# A nanobody against a Paenibacillus LysR-family regulator

The surface covered by this binder combined short strands, neighbouring loops and helical faces, with hydrophobic side chains lying among charged ones. It belonged to a LysR-family helix-turn-helix regulatory protein from an unclassified Paenibacillus, and the sequence used may be just one domain of that protein. The binder was a 120-residue nanobody.

Target sequence: MEHRLLEYFLAVCEELHFTKAAEKLGISQPTLSQQIRLLENRVGSPLFQRIGKKVYVTEAGEILLKHSRNMFHELDQAQAAINEIQGMQRGRLRIGFCSG

Starting nanobody: QVQLQESGGGSVQAGGSLRLSCVASGSISGIDDADWYRQAPGKQRELVAGIDEDDSTNYGDFVKGRFTISRDNAKNTVYLQMDSLKPEDTAVYYCAAVFPSEDGIGVIYWGHGTQVTVSS

The two are predicted to dock like this:
């Protein structure tokens, strides 16, 4: 499952409005709609449902939302840990870490 | 783990009345929006009535003032009062309700449906 499709999905969940989400993402609304449809086909279930004038997240969408947020959180934590190693390595090299 | 259960369906004569109830159970913090839908054999599901979090209501054109949607959030229940029933109202009636998730995102859930049959 592509990382970008999940980013688009999260943006729609946040805005619950396809045009507003597309604007925030810097892409066209038809492009966003097509990408969400692709994601829905890949998971095998609708993730959003239009009721009247409003867009809602389905039960499948809620499941994907929870797991997608956990995944991005883990990626953020990994990046933060890598940044701390780089900061420590940079500090060691300046203070006397002689690797040659 | 939100579950919706419809009740109050059954058979009535044309001109009669029924009151449908939709009770929500599970980890619930209140109902944001709720709708009643119906589906007759061979037809697509259609909106009967909706009520939003501000108690604003809307109805399908075919209702023509005969039905009234309401709710009691203290009981996590949505009602559909159906008066002046016609044979054309025969269908399975479904409750759909929106609840906020932990993150405040509205998630829609569906009940299993209750049969309404109106005889001539």
């Amino acid at each position: 499952m592509e990382h970008r499709l999940l980013e688009y999905f999260l943006a729609v969940c946040e805005e619950l409005h396809f045009t507003k989400a597309a604007e925030k993402l810097g892409i066209s609304q038809p492009t966003l709609s097509q990408q969400i449809r692709l994601l829905e086909n890949r998971v095998g279930s609708p993730l959003f449902q239009r009721i009247g004038k409003k867009v809602y997240v389905t039960e499948a969408g809620e499941i994907l939302l929870k797991h997608s947020r956990n995944m991005f959180h883990e990626l953020d934590q990994a990046q933060a840990a890598i940044n701390e190693i780089q900061g420590m390595q940079r500090g060691r090299l300046r203070i006397g870490f002689c690797s040659g | 783990q939100v579950q919706l259960q419809e009740s109050g369906g059954g058979s009535v004569q044309a001109g009669g009345s029924l009151r449908l109830s939709c009770v929500a159970s599970g980890s619930i913090s209140g109902i944001d929006d709720a709708d009643w839908y119906r589906q007759a054999p061979g037809k697509q599901r259609e909106l009967v009535a909706g009520i939003d979090e501000d108690d604003s209501t809307n109805y399908g054109d075919f209702v023509k003032g005969r039905f009234t949607i309401s709710r009691d959030n203290a009981k996590n229940t949505v009602y559909l009062q159906m008066d002046s029933l016609k044979p054309e109202d025969t269908a399975v009636y479904y409750c759909a309700a929106v609840f906020p998730s932990e993150d405040g995102i509205g998630v829609i859930y569906w009940g299993h449906g209750t049969q309404v049959t109106v005889s001539s």

Every structure and every effect on binding described here was computed, and none was measured. Residues are numbered sequentially along each chain, without an antibody numbering scheme. Each step was made on the best design so far, called the template, and compared with it.

## CDR2 and the target's Ile51–Gly52 turn

Step 1. With D52Y in CDR2, the predicted association of the binder with the target improved greatly. The starting design could not be placed reliably on the target, whereas the variant settled with its Tyr52 against target Ile51 and Gly52. An aromatic ring can cover an aliphatic side chain and the exposed backbone of a glycine, which a short, charged aspartate probably could not do. D52Y entered the template.

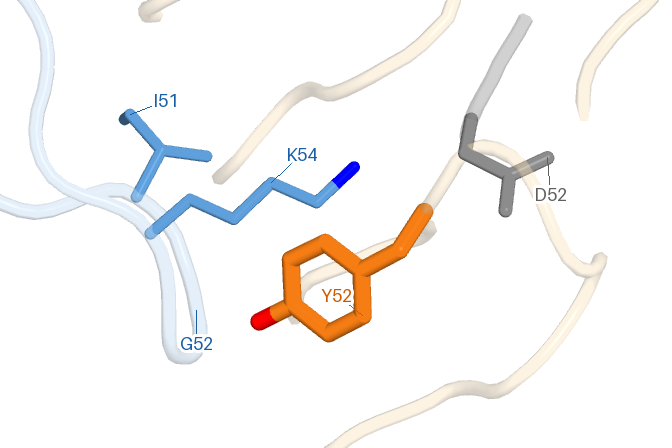
D52Y near target Ile51, Gly52 and Lys54, with the old side chain gray, the new one orange and the target's residues blue. In every panel, a dashed line is a polar contact in that particular model; only those that persist from model to model count as bonds in the text.

Step 2. Predicted binding after Y52E was much weaker. The ring's contacts with target Ile51 and Gly52 were gone, and the binder no longer had a well-defined position. Both acidic residues had now fared poorly here, suggesting that the site called for a broad, uncharged surface and that extra length did not make up for it. Tyr52 stayed.

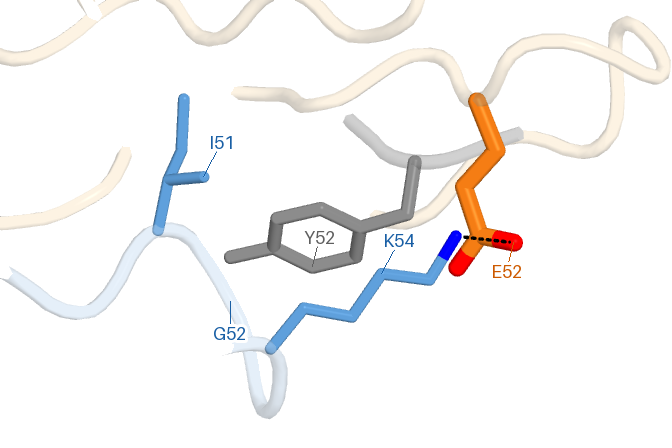
Y52E beside target Ile51, Gly52 and Lys54.

## CDR3 and CDR1 along the strands and helix

Step 3. When the binder took on Y109R in CDR3, its modelled engagement with the target was enhanced. Tyr109 had rested against target Glu59 and hydrogen-bonded to Glu62, and Arg109 formed a salt bridge with Glu62 instead. A positive charge plausibly suited this acidic stretch of helix better than a neutral hydroxyl did. Y109R was carried forward.

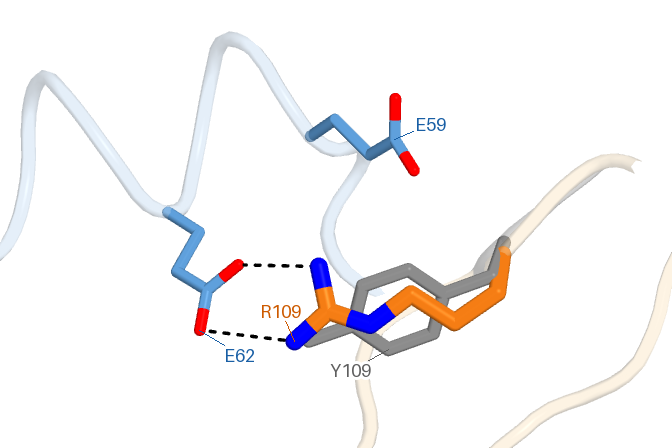
Y109R with target Glu59 and Glu62.

Step 4. Together, D33N in CDR1 and A96Q in CDR3 pushed predicted binding sharply downward. Binder Asp33 had hydrogen-bonded to target Tyr56, while Ala96 had only grazed Ile51. The variant had no dependable placement. Asparagine may have weakened the hydrogen bond, or glutamine may have been too large for the alanine's space, but the pair did not separate these possibilities. Neither was kept.

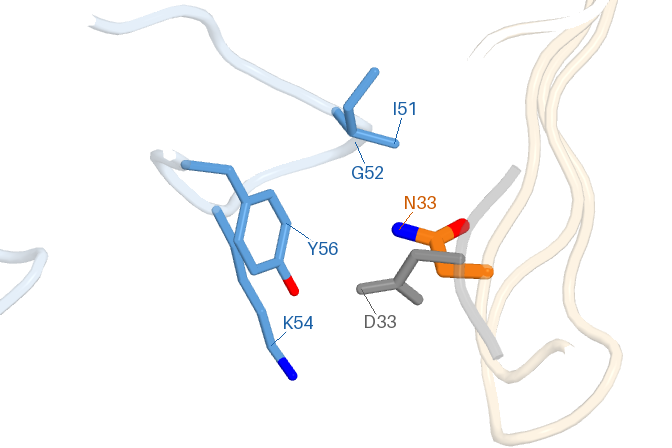
D33N overlaid on the template's pose, near target Ile51, Gly52, Lys54 and Tyr56.

Step 5. When introduced into CDR3, V107G severely impaired predicted binding. Binder Val107 had lain against target Val57 and Glu62, and without it no convincing complex emerged. Glycine removes the whole side chain and loosens the backbone, so it probably cost both packing and loop order. The template kept valine.

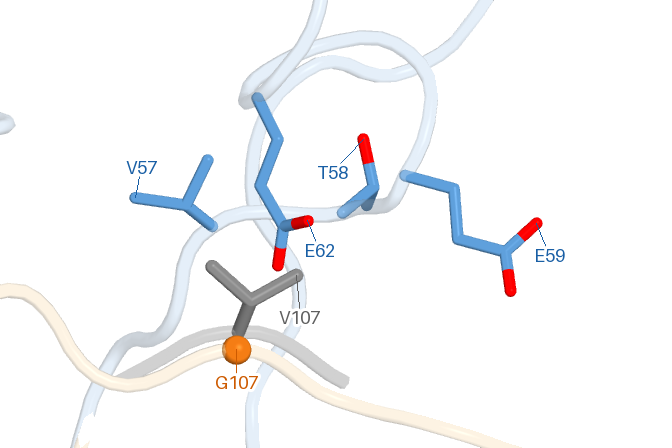
V107G beside target Val57, Thr58, Glu59 and Glu62.

Step 6. Taken alone, the I108L variant was predicted to bind far less tightly than the template. Ile108 in CDR3 had nestled among target Gln49, Ile51, Tyr56 and Val57, with its backbone hydrogen-bonded to that of Val57. With leucine, the binder's position became uncertain. The two residues have the same size but branch at different carbons, so the result pointed to a need for isoleucine's shape, and perhaps for its tendency to hold a strand extended. I108L was dropped.

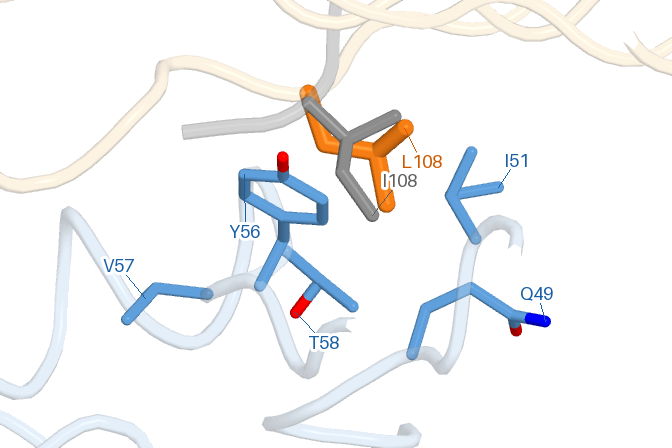
I108L among target Gln49, Ile51, Tyr56, Val57 and Thr58.

Step 7. With D103R and R109G, both in CDR3, the computed association deteriorated badly. Binder Asp103 had formed a salt bridge with target Arg69, and Arg109 another with Glu62. The substitutions removed both pairings, and no reliable pose remained. Like charges may also have met near Arg69, although the share of each change was unknown. The template stood.

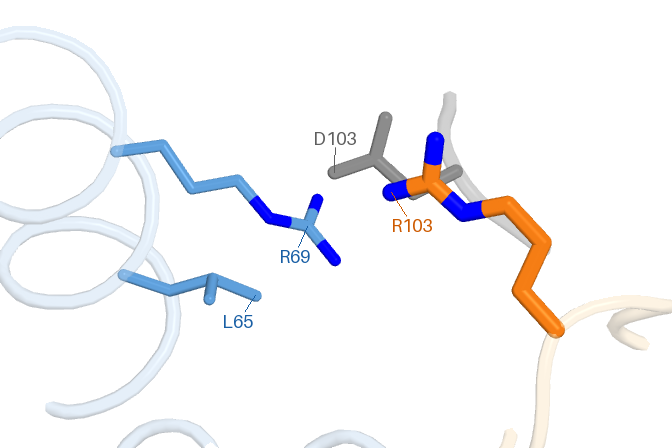
D103R overlaid on the template's pose, with target Leu65 and Arg69.

Step 8. Predicted binding after R109F was weaker. Phe109 leaned on target Glu59 but gave up the salt bridge to Glu62. New contacts from binder Ile105 to target Val57, and from Val107 to Glu59, did not offset the change. Arginine had now outperformed both tyrosine and phenylalanine, which supported charge pairing as its advantage, and it was retained.

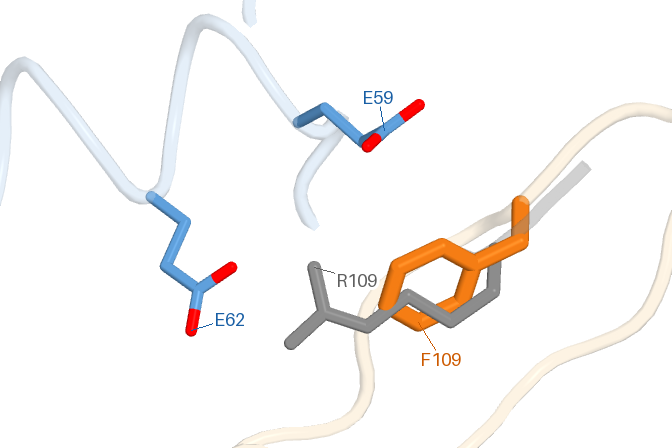
R109F with target Glu59 and Glu62.

Step 9. Once the binder took on I108S, its expected engagement with the target was greatly impaired. Serine offered little to fill the space among target Gln49, Ile51, Tyr56 and Val57, and the complex lost its defined arrangement. Serine can make the same backbone hydrogen bond in principle, so this result, like the one for leucine, suggested that the side chain's fit held the strand in place. Ile108 stayed.

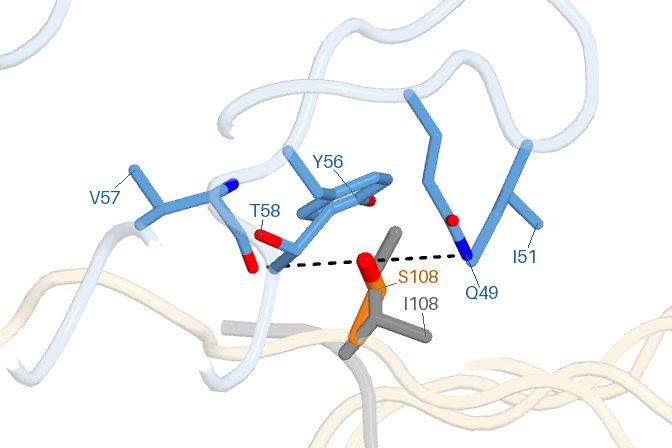
I108S among target Gln49, Ile51, Tyr56, Val57 and Thr58.

Step 10. The pairing of D33I in CDR1 with S101Y in CDR3 drove predicted binding steeply downward. Binder Asp33 had been hydrogen-bonded to target Tyr56, and Ser101 had merely brushed Glu62. The variant could not be positioned with confidence. An isoleucine side chain cannot hydrogen-bond, and tyrosine added considerable bulk at the edge of the interface, so either could have been responsible. Both were discarded.

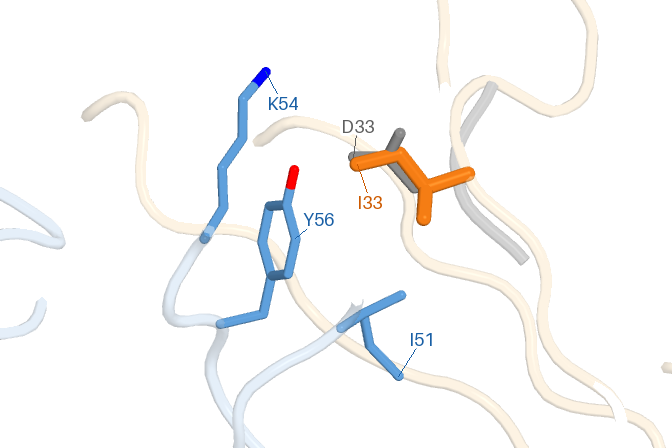
D33I overlaid on the template's pose, near target Ile51, Lys54 and Tyr56.

## The CDR3 tip and its neighbours

Step 11. When introduced together, D35E in CDR1 and G106P in CDR3 improved predicted binding. Glu35 kept the aspartate's contact with target Ile51 and, being longer, reached the backbone of Gly52 with a hydrogen bond. Pro106 exchanged the glycine's backbone hydrogen bond to target Val57 for packing against Leu16 and Tyr56, and may also have stiffened the loop.

Nearby, binder Ile105 gained contact with target Val57 and Leu65, and Val107 with Glu59, while the salt bridge from Asp103 to Arg69 disappeared. The gain could not be assigned to either substitution alone, and both entered the template.

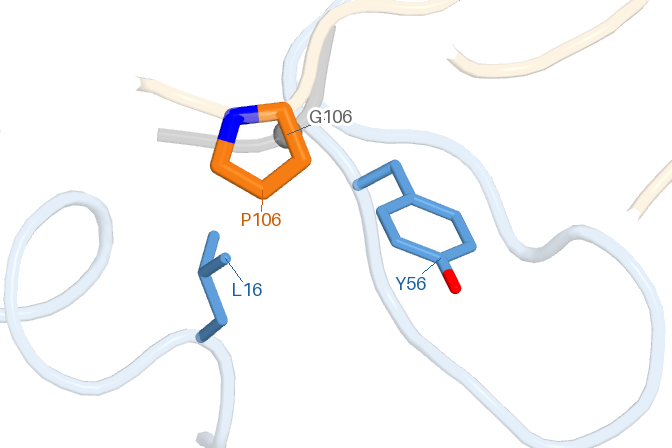
G106P against target Leu16 and Tyr56.

Step 12. The variant carrying I105F and R109Y in CDR3 was expected to bind far less tightly than the template. Phe105 kept the isoleucine's contacts with target Val57 and Leu65 and extended to Cys13 and Leu16. Binder Val107 also met Thr58, and Trp110 hydrogen-bonded to Gln49. However, Arg109 had by then been forming salt bridges with both Glu59 and Glu62, where tyrosine offered only packing and a hydrogen bond. The lost charge was a plausible cause, in line with step 3, though a poor fit of Phe105 could not be excluded. Neither was kept.

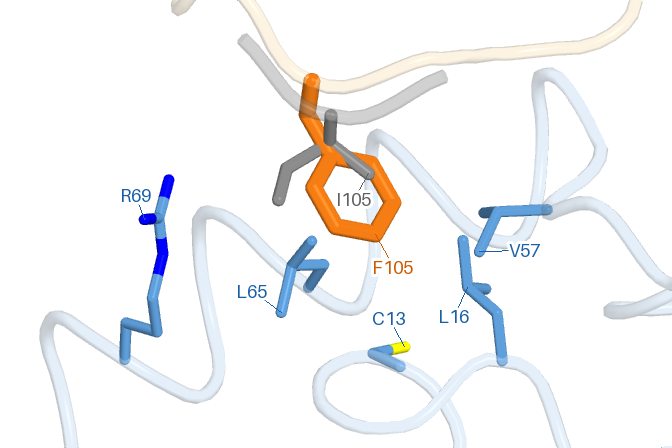
I105F among target Cys13, Leu16, Val57, Leu65 and Arg69.

Step 13. With V107S, the modelled association deteriorated markedly. Ser107 still touched target Val57 and Glu62 and even added a hydrogen bond to Glu62, but it lost the valine's contact with Glu59, and binder Ile105 came away from Val57. As with glycine, the likely problem was the loss of branched, nonpolar bulk, which a polar bond did not replace. Val107 remained.

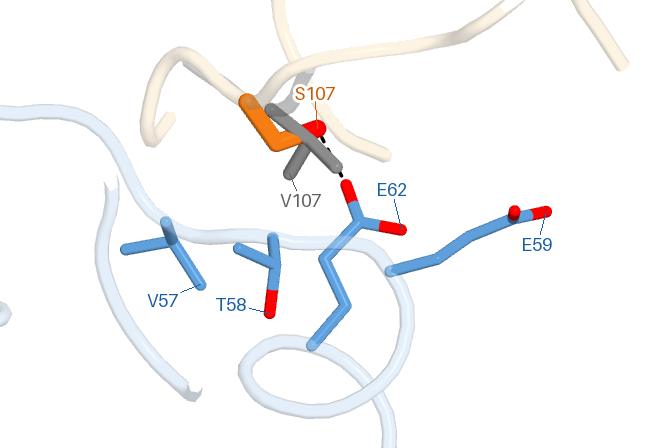
V107S beside target Val57, Thr58, Glu59 and Glu62.

Step 14. Predicted binding after E35L in CDR1 and D103Y in CDR3 was much weaker. Leu35 still met target Ile51 but could not hydrogen-bond to Gly52. Tyr103 lay against Leu65 and Arg69, where the aspartate had only skimmed Arg69.

The changes spread further. Binder Asp33 gained a salt bridge to target Lys54 and packing with Tyr56, and Ile105 reached Cys13. Meanwhile, binder Tyr52 left Ile51 and Gly52, and Glu53 lost its salt bridge to Lys54. This release of CDR2 may have outweighed the gains, whichever substitution caused it. The template was unchanged.

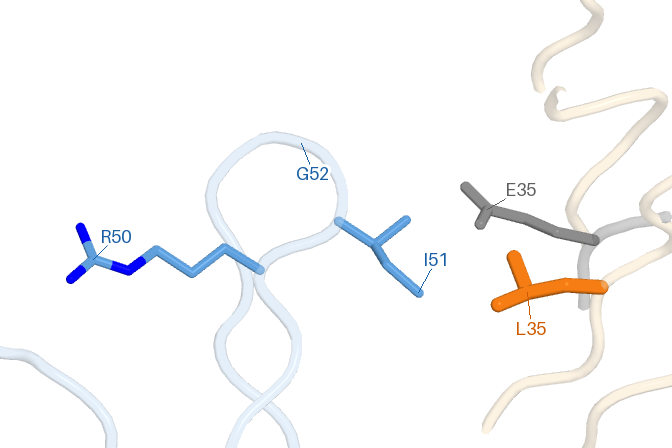
E35L near target Arg50, Ile51 and Gly52.

Step 15. When the binder took on A34S in CDR1 and D103L in CDR3, its predicted engagement was enhanced. Ser34 made only glancing contact with target Ile51, where alanine had made no steady contact. Leu103 replaced the aspartate's marginal contact with Arg69 by settling against Glu62, Leu65 and Lys66, with a backbone hydrogen bond to Arg69. Leucine could suit this helix face because long charged side chains also present nonpolar stems.

Elsewhere, binder Asp33 gained packing with target Tyr56 and Ile108 with Val57, while Val107 lost Glu59. The contacts pointed toward Leu103, but it was never tested alone. Both substitutions were carried forward.

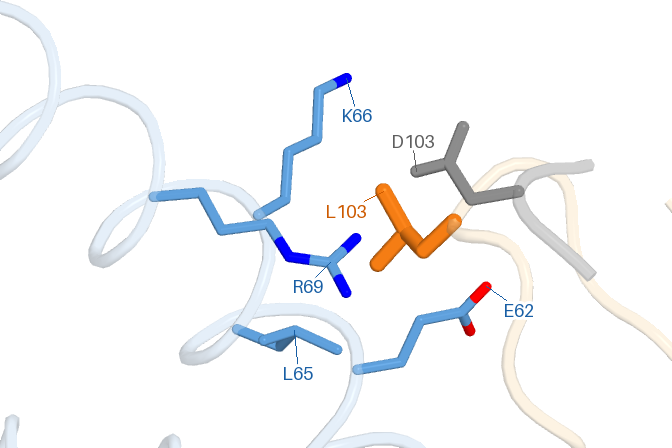
D103L against target Glu62, Leu65, Lys66 and Arg69.

Step 16. Combined in CDR3, L103F and V107I pushed computed binding downward. Phe103 gave up the leucine's hold on the target helix and only grazed Arg69. Ile107 met Val57 and Glu62 just as valine had, although binder Ile105 lost contact with Val57. The rigid ring may have fitted the helix poorly, but the extra bulk at 107 could also have shifted the loop. The pair was set aside.

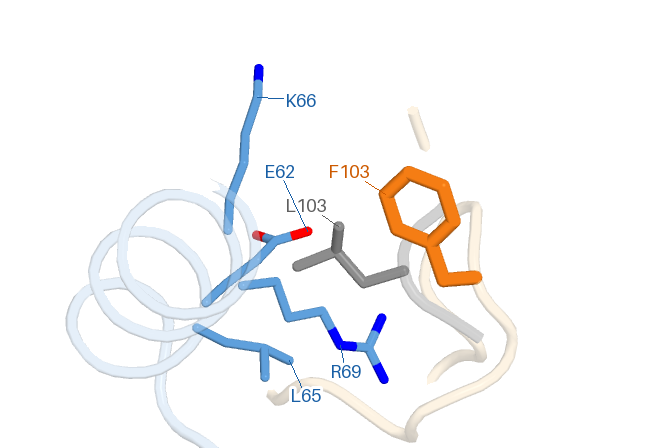
L103F near target Glu62, Leu65, Lys66 and Arg69.

Step 17. When introduced into CDR3, V98H and V107L severely impaired predicted binding. Binder Val98 had sat against target Ile51 and Tyr56, and Val107 against Val57 and Glu62. No trustworthy pose survived their replacement. Histidine is larger and more polar than valine, and leucine branches farther from the backbone, so either might have disrupted a close fit. Both valines stayed.

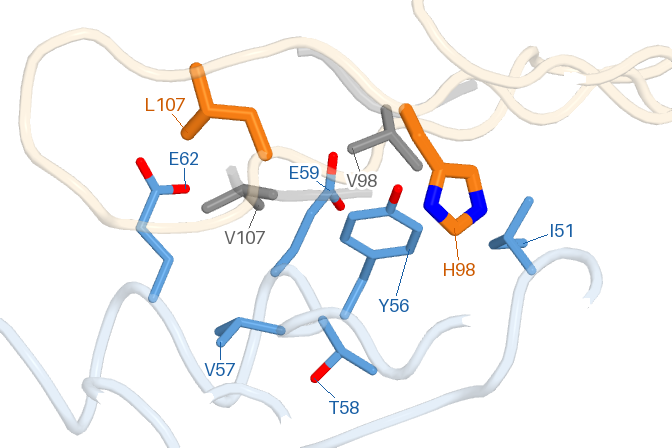
V107L and V98H overlaid on the template's pose, with target Ile51, Tyr56, Val57 and Glu62.

Step 18. The variant with D33L in CDR1 and V107R in CDR3 was predicted to bind far less tightly than the template. Binder Asp33 had both touched and hydrogen-bonded to target Tyr56, and Val107 had adjoined Val57 and Glu62. The variant found no settled position. Leucine removed the hydrogen-bonding group, and arginine may have been too long for the valine's site despite the acidic residues nearby. Their separate effects were unresolved, and neither was kept.

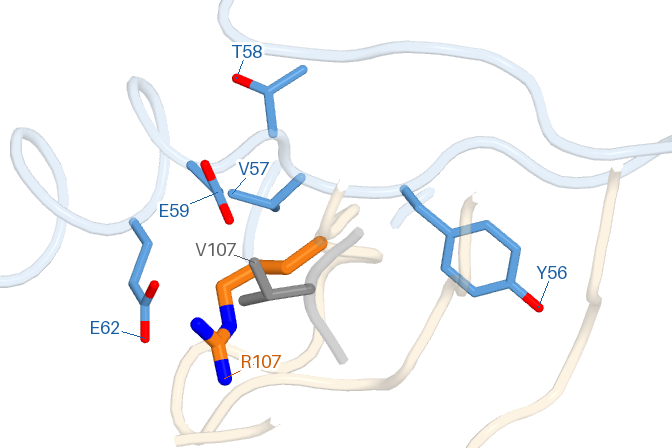
V107R overlaid on the template's pose, near target Tyr56, Val57, Thr58, Glu59 and Glu62.

## The whole interface

The best design was the template from step 15, carrying A34S, D35E, D52Y, D103L, G106P and Y109R. It had a confidently modelled interface and was predicted to bind far better than the starting nanobody.

Final nanobody: QVQLQESGGGSVQAGGSLRLSCVASGSISGIDDSEWYRQAPGKQRELVAGIYEDDSTNYGDFVKGRFTISRDNAKNTVYLQMDSLKPEDTAVYYCAAVFPSELGIPVIRWGHGTQVTVSS

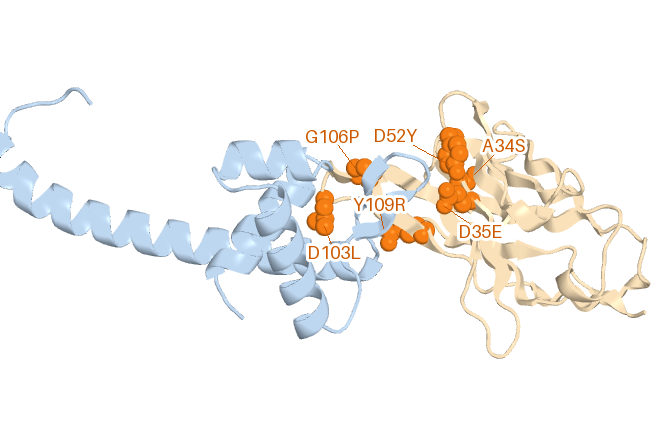
The final complex, with the target pale blue, the binder pale orange and the side chains that differ from the start shown as orange spheres.

The predictions favored a closely fitted hydrophobic core over target Ile51, Tyr56 and Val57. The clearest preferences were for binder Tyr52 over Ile51 and Gly52, and for the β-branched Val107 and Ile108, the latter paired through its backbone with Val57. Val98, Ile105 and Pro106 extended this nonpolar surface, and Leu103 covered the helix around Leu65, though these residues were changed only in pairs.

Around that core, the predictions favored a positive charge at binder position 109, facing target Glu59 and Glu62. The best model also used hydrogen bonds from binder Asp33 to Tyr56, Glu35 to the Gly52 backbone and framework Tyr37 to Gln49, along with a salt bridge from Glu53 to Lys54.

The changes to avoid, according to the predictions, were acidic residues at binder position 52, glycine or serine at 107, leucine or serine at 108, and aromatic rings in place of Arg109. Replacing Asp33, enlarging Val107 or putting a ring at 103 also appeared only in poorer variants, but always alongside another substitution. Throughout, added contacts did not ensure better predicted binding when existing packing or charge pairing was lost.